Editing a minibinder against reverse rubrerythrin-2

The target was reverse rubrerythrin-2.

Target sequence: MFRCGVCGYIWEGDEPPERCPKCGAPKDQFTKLTEDETKLIERSRYTNDLHMKLVGLMEKALDIAEMGIEDDLDPPCVALFKNARKQCEIISMSCKTEIRAHVMKGKWQ

Starting minibinder: MYERIWAFLLRPPSEPEEWGEFSEQLERYLAWLNRTEPRSRAEARMARRGRRLIRFMLQLYAPR

Folding the sequences together gives this model.
């Protein structure tokens, strides 16, 4: 794996690319990652995928919760949907926060 | 269309080799959402949340 020295893009090939796909930096701006850095990215990939999937599911669950609040059948149902909205929002934002932190710590891609 | 967009958003690619095509499709769906007027409250919610998630994903998956 190679890291673009300009924007941090991670390239998985055996040789650095002629130009960075993200920022266009030339091949000589890439640095080969250490074995430990490579293992960290590879080990994190599955968890990152799970966070991204969970974000999508929580956004869908939020839509359902809002539909239930709007339907307004009775106070216990509305209270349940309001709680679901609150919890799903926290989970979704927490996952996004974790993904952004992984990007900053070299644990993304 | 809204259902198709959301089915797509719930299945992001695992393999980085697929990110280019994924991000291109995200941009096409975002453009469609931006130019299309929702016909119901439900569609408006799906559009609003869809645009928000697409923009977040583009920051992560899109190349230059």
């Amino acid at each position: 794996m190679f890291r673009c020295g300009v924007c941090g893009y991670i390239w998985e090939g055996d040789e650095p690319p002629e130009r960075c796909p993200k920022c266009g930096a030339p091949k000589d701006q890439f640095t080969k990652l250490t074995e430990d850095e490579t293992k960290l990215i590879e080990r994190s990939r599955y968890t990152n995928d799970l966070h991204m999937k969970l974000v999508g599911l929580m956004e869908k669950a939020l839509d359902i919760a809002e539909m239930g609040i709007e339907d307004d059948l009775d106070p216990p149902c509305v209270a349940l949907f309001k709680n679901a909205r609150k919890q799903c929002e926290i989970i979704s934002m927490s996952c996004k926060t974790e993904i952004r932190a992984h990007v900053m710590k070299g644990k993304w891609q | 269309m809204y259902e198709r967009i959301w089915a797509f958003l719930l299945r992001p690619p695992s393999e980085p080799e697929e990110w280019g095509e994924f991000s291109e499709q995200l941009e096409r769906y975002l453009a469609w959402l931006n130019r299309t007027e929702p016909r119901s409250r439900a569609e408006a919610r799906m559009a609003r949340r869809g645009r928000r998630l697409i923009r977040f994903m583009l920051q992560l998956y899109a190349p230059r």

All structures and outcomes here were computed, and none was confirmed by experiment.

Round 1 made the edit A62P, in the binder's C-terminal loop, and was predicted to boost binding. Ala62 had made no lasting contact, whereas Pro62 rested against the target's Tyr9 and Lys22. Proline offers a small nonpolar ring and restricts the backbone, so it may have both added surface and steadied the tail. This design became the parent, the base for further edits.

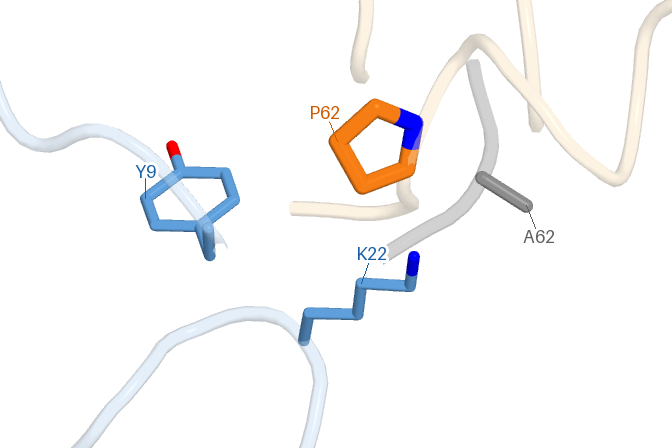
The A62P edit, with the old side chain in gray, the new one in orange and the target's Tyr9 and Lys22 in blue. Throughout, dashed lines are the polar contacts of just the one model drawn; the text goes by what most predictions agree on, which may be fewer bonds.

In round 2, R48N in helix 3 and P63M in the tail together ranked worse than the parent. Neither Arg48 nor Asn48 engaged the target steadily. Pro63 had grazed the target's Pro21, and the longer Met63 only brushed that residue and Tyr9. A floppier tail or the lost positive charge could have been responsible, and both edits were dropped.

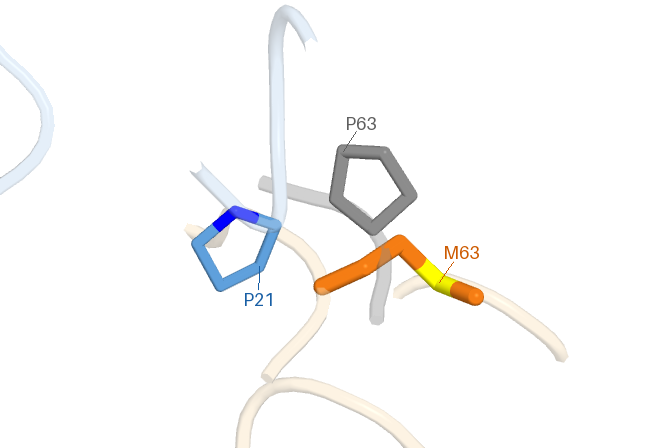
P63M beside the target's Pro21.

Round 3 combined W19Y in helix 2 with L60Y in helix 3, a pair expected to enhance affinity. Leu60 had touched the target's Ile99 and Trp108. Tyr60 kept these contacts, including a backbone hydrogen bond to Trp108, and also reached the target's Met52 and Val103. The smaller Tyr19 stayed against target Gln109 but left Trp108. Broader coverage of a hydrophobic patch was a plausible cause, though neither edit was tested alone. Both were carried forward.

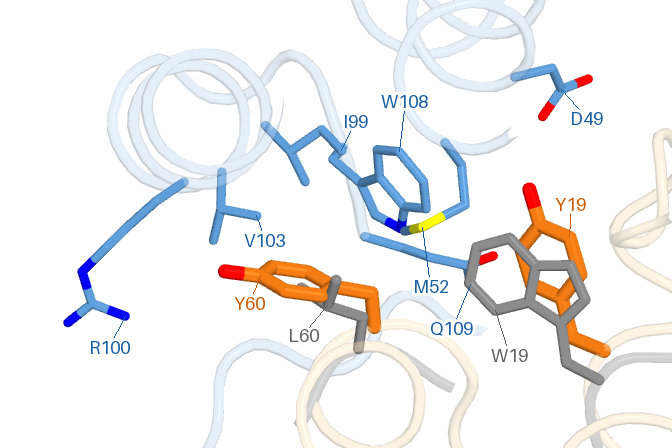
L60Y and W19Y among the target's Asp49, Met52, Ile99, Val103, Trp108 and Gln109.

With S23R in helix 2 and M57Y in helix 3, round 4 ranked far better. Position 23 had no steady contact before or after, and Tyr57 lay against the target's Met52 as Met57 had. The differences appeared elsewhere: binder Tyr19 gained a hydrogen bond to target Asp49 and contact with Trp108, while binder Leu10 reached target Lys60. The pair may have reseated the binder, and it joined the parent.

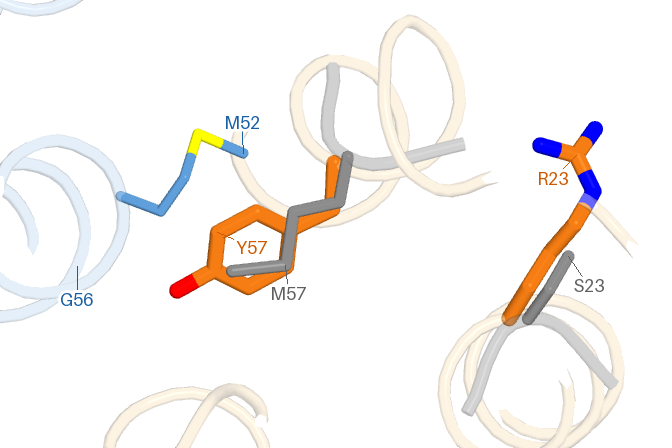
M57Y and S23R, shown with the target's Met52 and Gly56.

Round 5 introduced P13D in the first loop and L53I in helix 3, and was predicted to diminish binding sharply. Pro13 had skimmed the target's Asp49, and Leu53 had covered its Gly56. The variant could not be placed reliably, so repulsion between aspartates or a poor fit of the branched isoleucine remained guesses. The parent was kept.

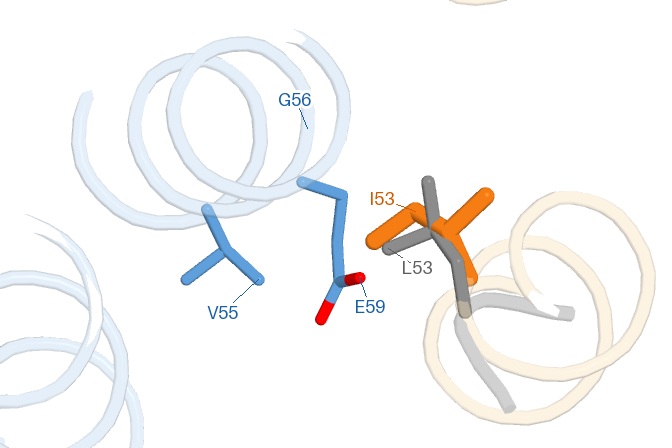
L53I near the target's Val55, Gly56 and Glu59.

R45D, the sole edit of round 6, was expected to reduce affinity. From helix 3, the binder's Arg45 had formed salt bridges with the target's Asp63 and Glu70. Asp45 lost them and put a negative charge near Glu70, suggesting that this acidic stretch prefers a positive partner. The edit was discarded.

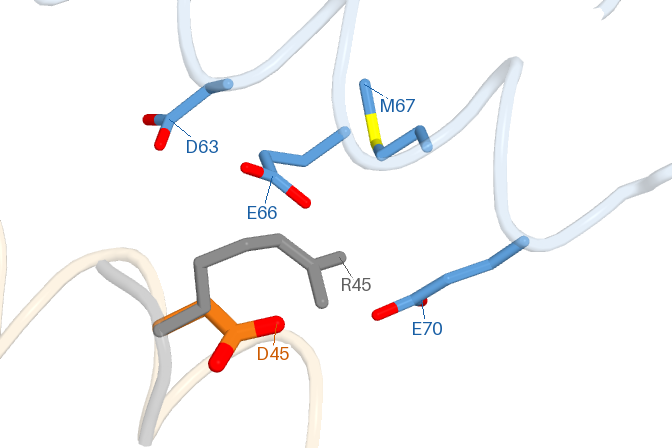
R45D facing the target's Asp63, Glu66, Met67 and Glu70.

Round 7 paired W6T in helix 1 with P16W in helix 2 and ranked far worse. Trp6 had lain across the target's Glu59 and Lys60, and Pro16 against the target's Arg45. No dependable binding arrangement emerged. Threonine may have been too short to replace the broad ring, or tryptophan unsuited to proline's place. Neither was retained.

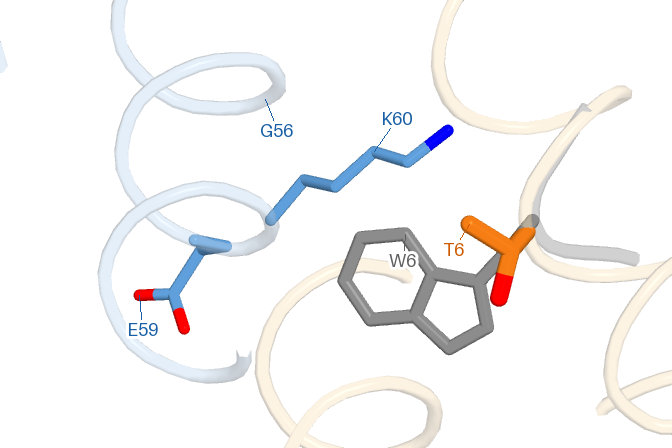
W6T with the target's Gly56, Glu59 and Lys60.

In round 8, the loop edit P12M was predicted to diminish binding greatly. Met12 kept proline's contact with target Lys53 and added Met52, but the binder's Leu10 and Tyr19 lost the target's Lys60 and Trp108, respectively. Proline's stiffness may have mattered more than the added contact, and it stayed in the parent.

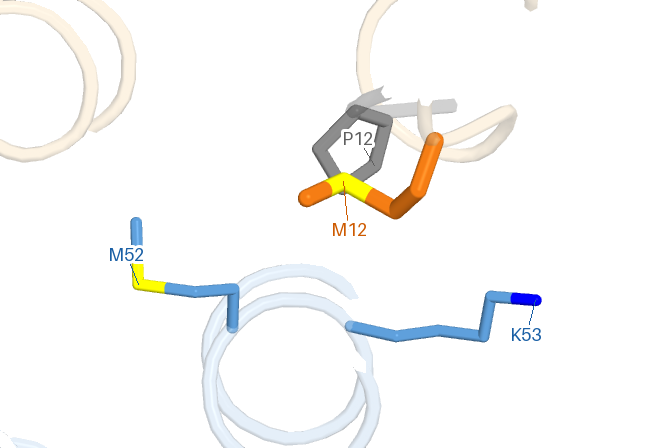
P12M next to the target's Met52 and Lys53.

Round 9 changed helix 3 with R49L and F56E, which were expected to reduce affinity severely. Arg49 had made salt bridges to the target's Glu59 and Glu66, and Phe56 had nestled against its Met52, Val55 and Lys96. Leucine cannot pair with acids, and glutamate is costly to bury, so either could have hurt. The variant had no trustworthy pose and was set aside.

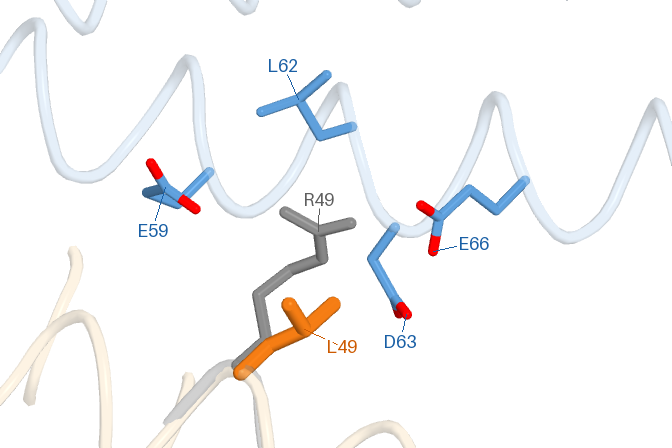
R49L laid onto the parent's pose, with the target's Glu59, Leu62, Asp63 and Glu66.

L10E in helix 1 and R45Q in helix 3 ranked far worse in round 10. Leu10 had covered the target's Gly56, Leu57 and Lys60, while Glu10 reached only Lys60. Neutral Gln45 merely brushed the acids that arginine had bridged. Lost nonpolar packing and lost charge pairing probably both counted, and the parent stood.

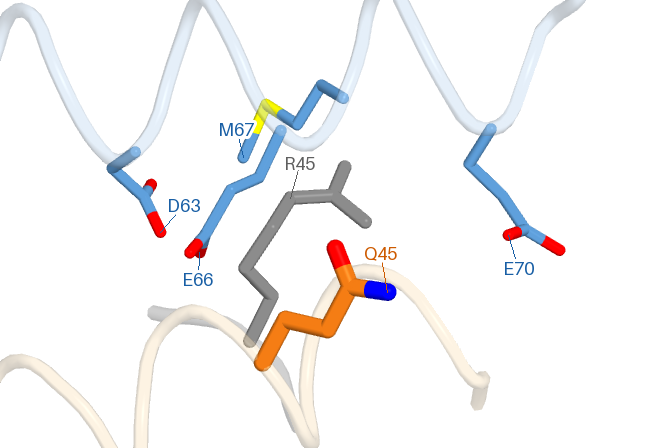
R45Q opposite the target's Asp63, Glu66, Met67 and Glu70.

Round 11 tried R45F with the tail edit Y61F and was predicted to diminish binding strongly. Phe45 leaned on the target's Glu66, Met67 and Glu70 but could form no salt bridge. Phe61 kept target Met52 and lost Trp108, and binder Tyr19 came away from target Asp49 and Trp108. The new packing apparently did not offset these losses, and neither edit was kept.

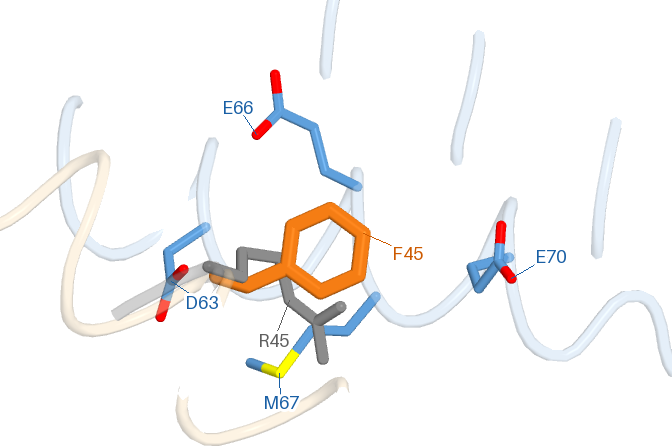
R45F alongside the target's Asp63, Glu66, Met67 and Glu70.

In round 12, Y61F came with P16Y, and the pair ranked far worse. In the parent, which remained unchanged, Pro16 met the target's Arg45 and Tyr61 met its Met52 and Trp108. The variant's placement was too uncertain for contacts to explain the drop.

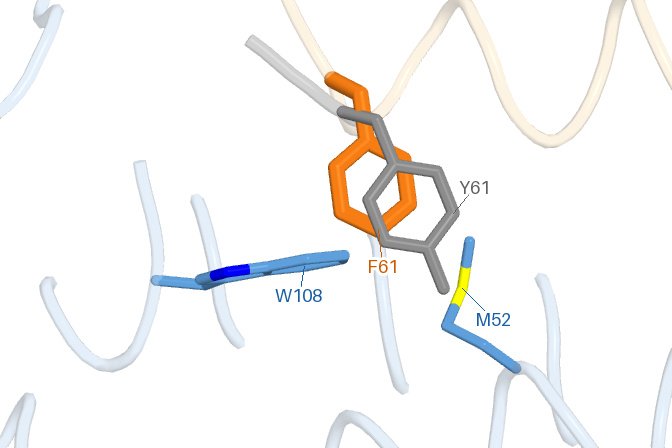
Y61F superimposed on the parent's pose, with the target's Met52 and Trp108.

Round 13, Y19W with Y60F, was expected to reduce affinity. Phe60 touched the same target residues as Tyr60, suggesting that the ring did the packing there. Trp19 lay on the target's Trp108 and Gln109 but lacked tyrosine's hydrogen bond to Asp49. That loss was a possible cause, although the missing hydroxyl at position 60 could not be excluded. Both tyrosines stayed.

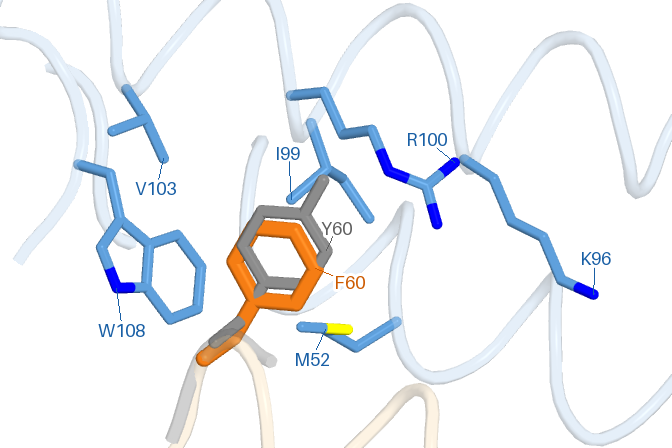
Y60F amid the target's Met52, Lys96, Ile99, Arg100, Val103 and Trp108.

P16T and L53M, in round 14, were predicted to diminish binding steeply. They replaced the proline against target Arg45 and the leucine over target Gly56. Glycine has no side chain, so the leucine may have suited a shallow spot on that helix. Without a reliable pose the cause stayed unclear, and the pair was dropped.

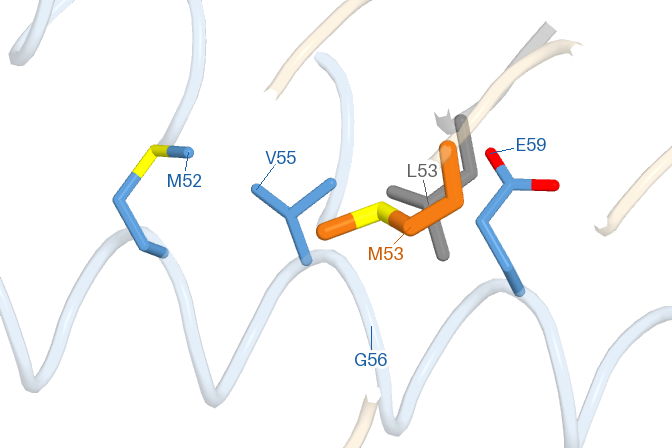
L53M with the target's Met52, Val55, Gly56 and Glu59.

Round 15 made P16N alone, which ranked far worse. Asn16 still touched the target's Arg45, but binder Tyr19, a helical turn away, lost its hydrogen bond to target Asp49 and its contact with Trp108. Pro16, which was retained, may have set the start of helix 2 and so positioned Tyr19. That would also fit the poor results of the pairs containing P16W, P16Y and P16T.

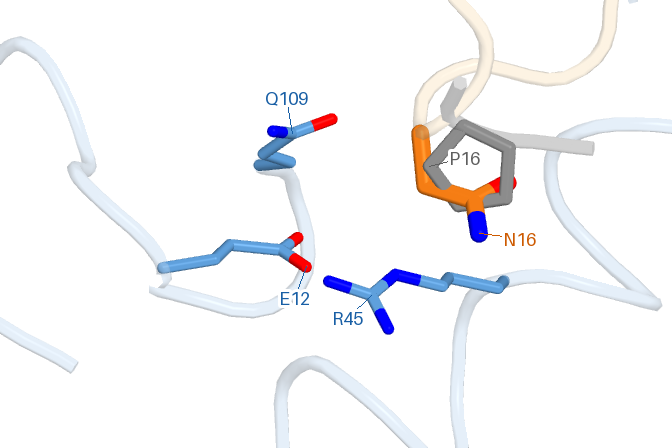
P16N near the target's Glu12, Arg45 and Gln109.

For round 16, W32F in helix 2 accompanied P63A, and the two were expected to reduce affinity substantially. Ala63 preserved a backbone hydrogen bond to target Tyr9 but gave up proline's packing against the target's Tyr9, Pro21 and Lys22. Position 32 had no steady target contact in either form, though a smaller ring could have disturbed the binder's own fold. Neither edit went forward.

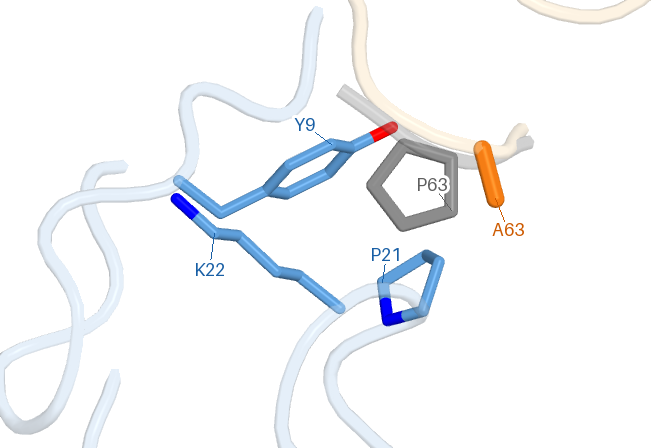
P63A beside the target's Tyr9, Pro21 and Lys22.

Y60K ranked far worse in round 17. Lys60 kept the target's Met52 and Trp108, touched Asn48 and formed a salt bridge with Asp49, but it abandoned Ile99, Arg100 and Val103. A new charge pair was apparently a poor trade for a ring spanning this largely nonpolar patch, and Tyr60 remained.

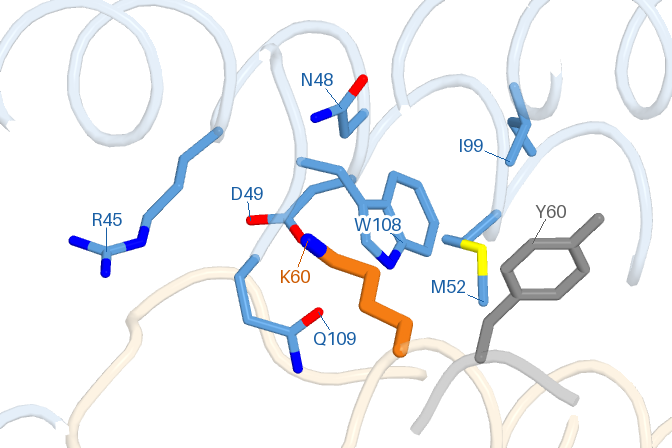
Y60K with the target's Asn48, Asp49, Met52, Ile99 and Trp108.

Round 18 joined L10Y to the terminal edit R64K and was predicted to diminish binding markedly. Tyr10 kept leucine's contacts and added a hydrogen bond to target Lys60, while position 64 stayed peripheral. However, the binder's Trp6, Arg45 and Leu53 lost their packing on the target's Lys60, Asp63 and Gly56, respectively. The bulkier ring may have propped the helices apart. The pair was rejected.

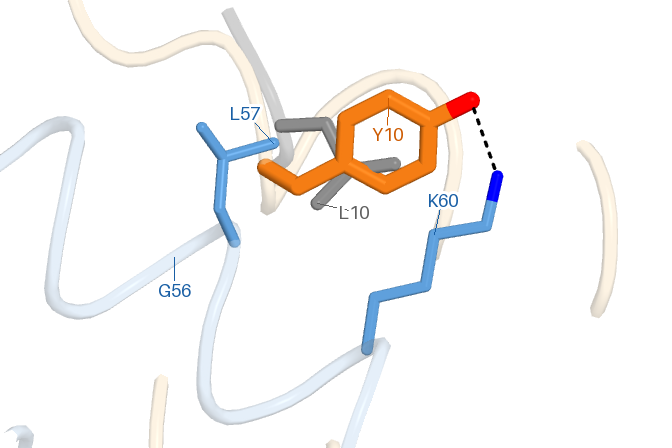
L10Y against the target's Gly56, Leu57 and Lys60.

In round 19, L10K alone was expected to reduce affinity greatly. It removed the leucine from the target's Gly56, Leu57 and Lys60, left no credible pose and was not kept. Together with the glutamate and tyrosine variants, it suggested that this site suits an uncharged side chain of moderate size.

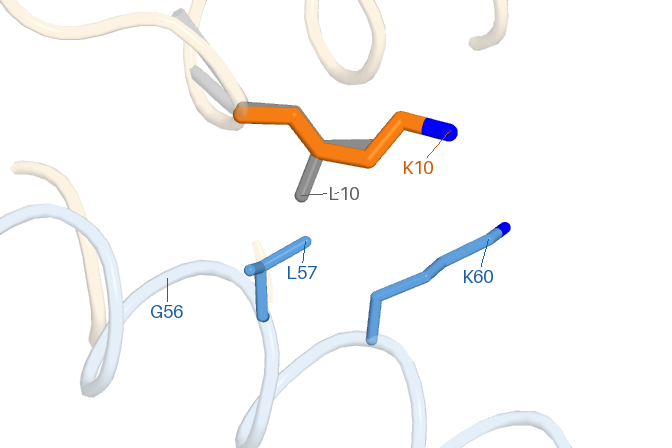
L10K overlaid on the parent's pose, with the target's Gly56, Leu57 and Lys60.

The best design was the one from round 4, carrying W19Y, S23R, M57Y, L60Y and A62P. It ranked far better than the start, and its interface was predicted with confidence.

Best design: MYERIWAFLLRPPSEPEEYGEFREQLERYLAWLNRTEPRSRAEARMARRGRRLIRFYLQYYPPR

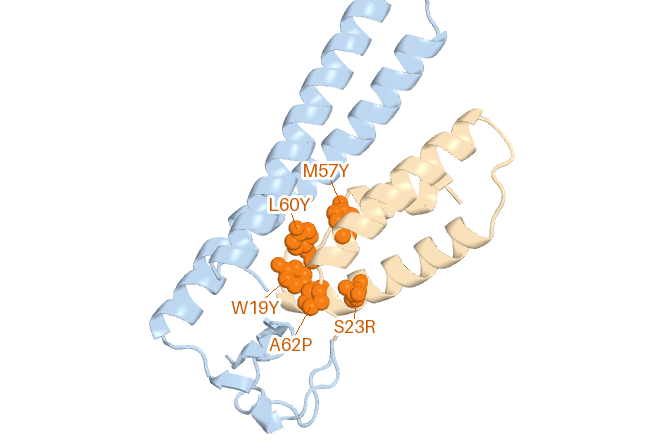
The whole final complex, with the target in pale blue, the binder in pale orange and side chains that differ from the start as orange spheres.

Overall, the predictions favored aromatic rings around the target's Met52, Ile99, Val103 and Trp108, supplied by the binder's Phe56, Tyr57, Tyr60 and Tyr61, with Tyr19 linking target Trp108 and Asp49. Opposite the target's acidic Glu59, Asp63, Glu66 and Glu70, they favored positive charge, carried by binder Arg41, Arg45, Arg49 and Arg52, of which only Arg45 was tested alone. Over target Gly56 they favored leucine at binder position 10 and, less certainly, 53, with Trp6 alongside. Prolines were preferred at binder positions 12 and 16, and at 62 and probably 63 against target Tyr9.

The changes to avoid were replacing those prolines, putting charge on the nonpolar patches, and neutralizing or reversing the arginines that face the acids. A new hydrogen bond or salt bridge was not enough for a better prediction when the surrounding packing was lost.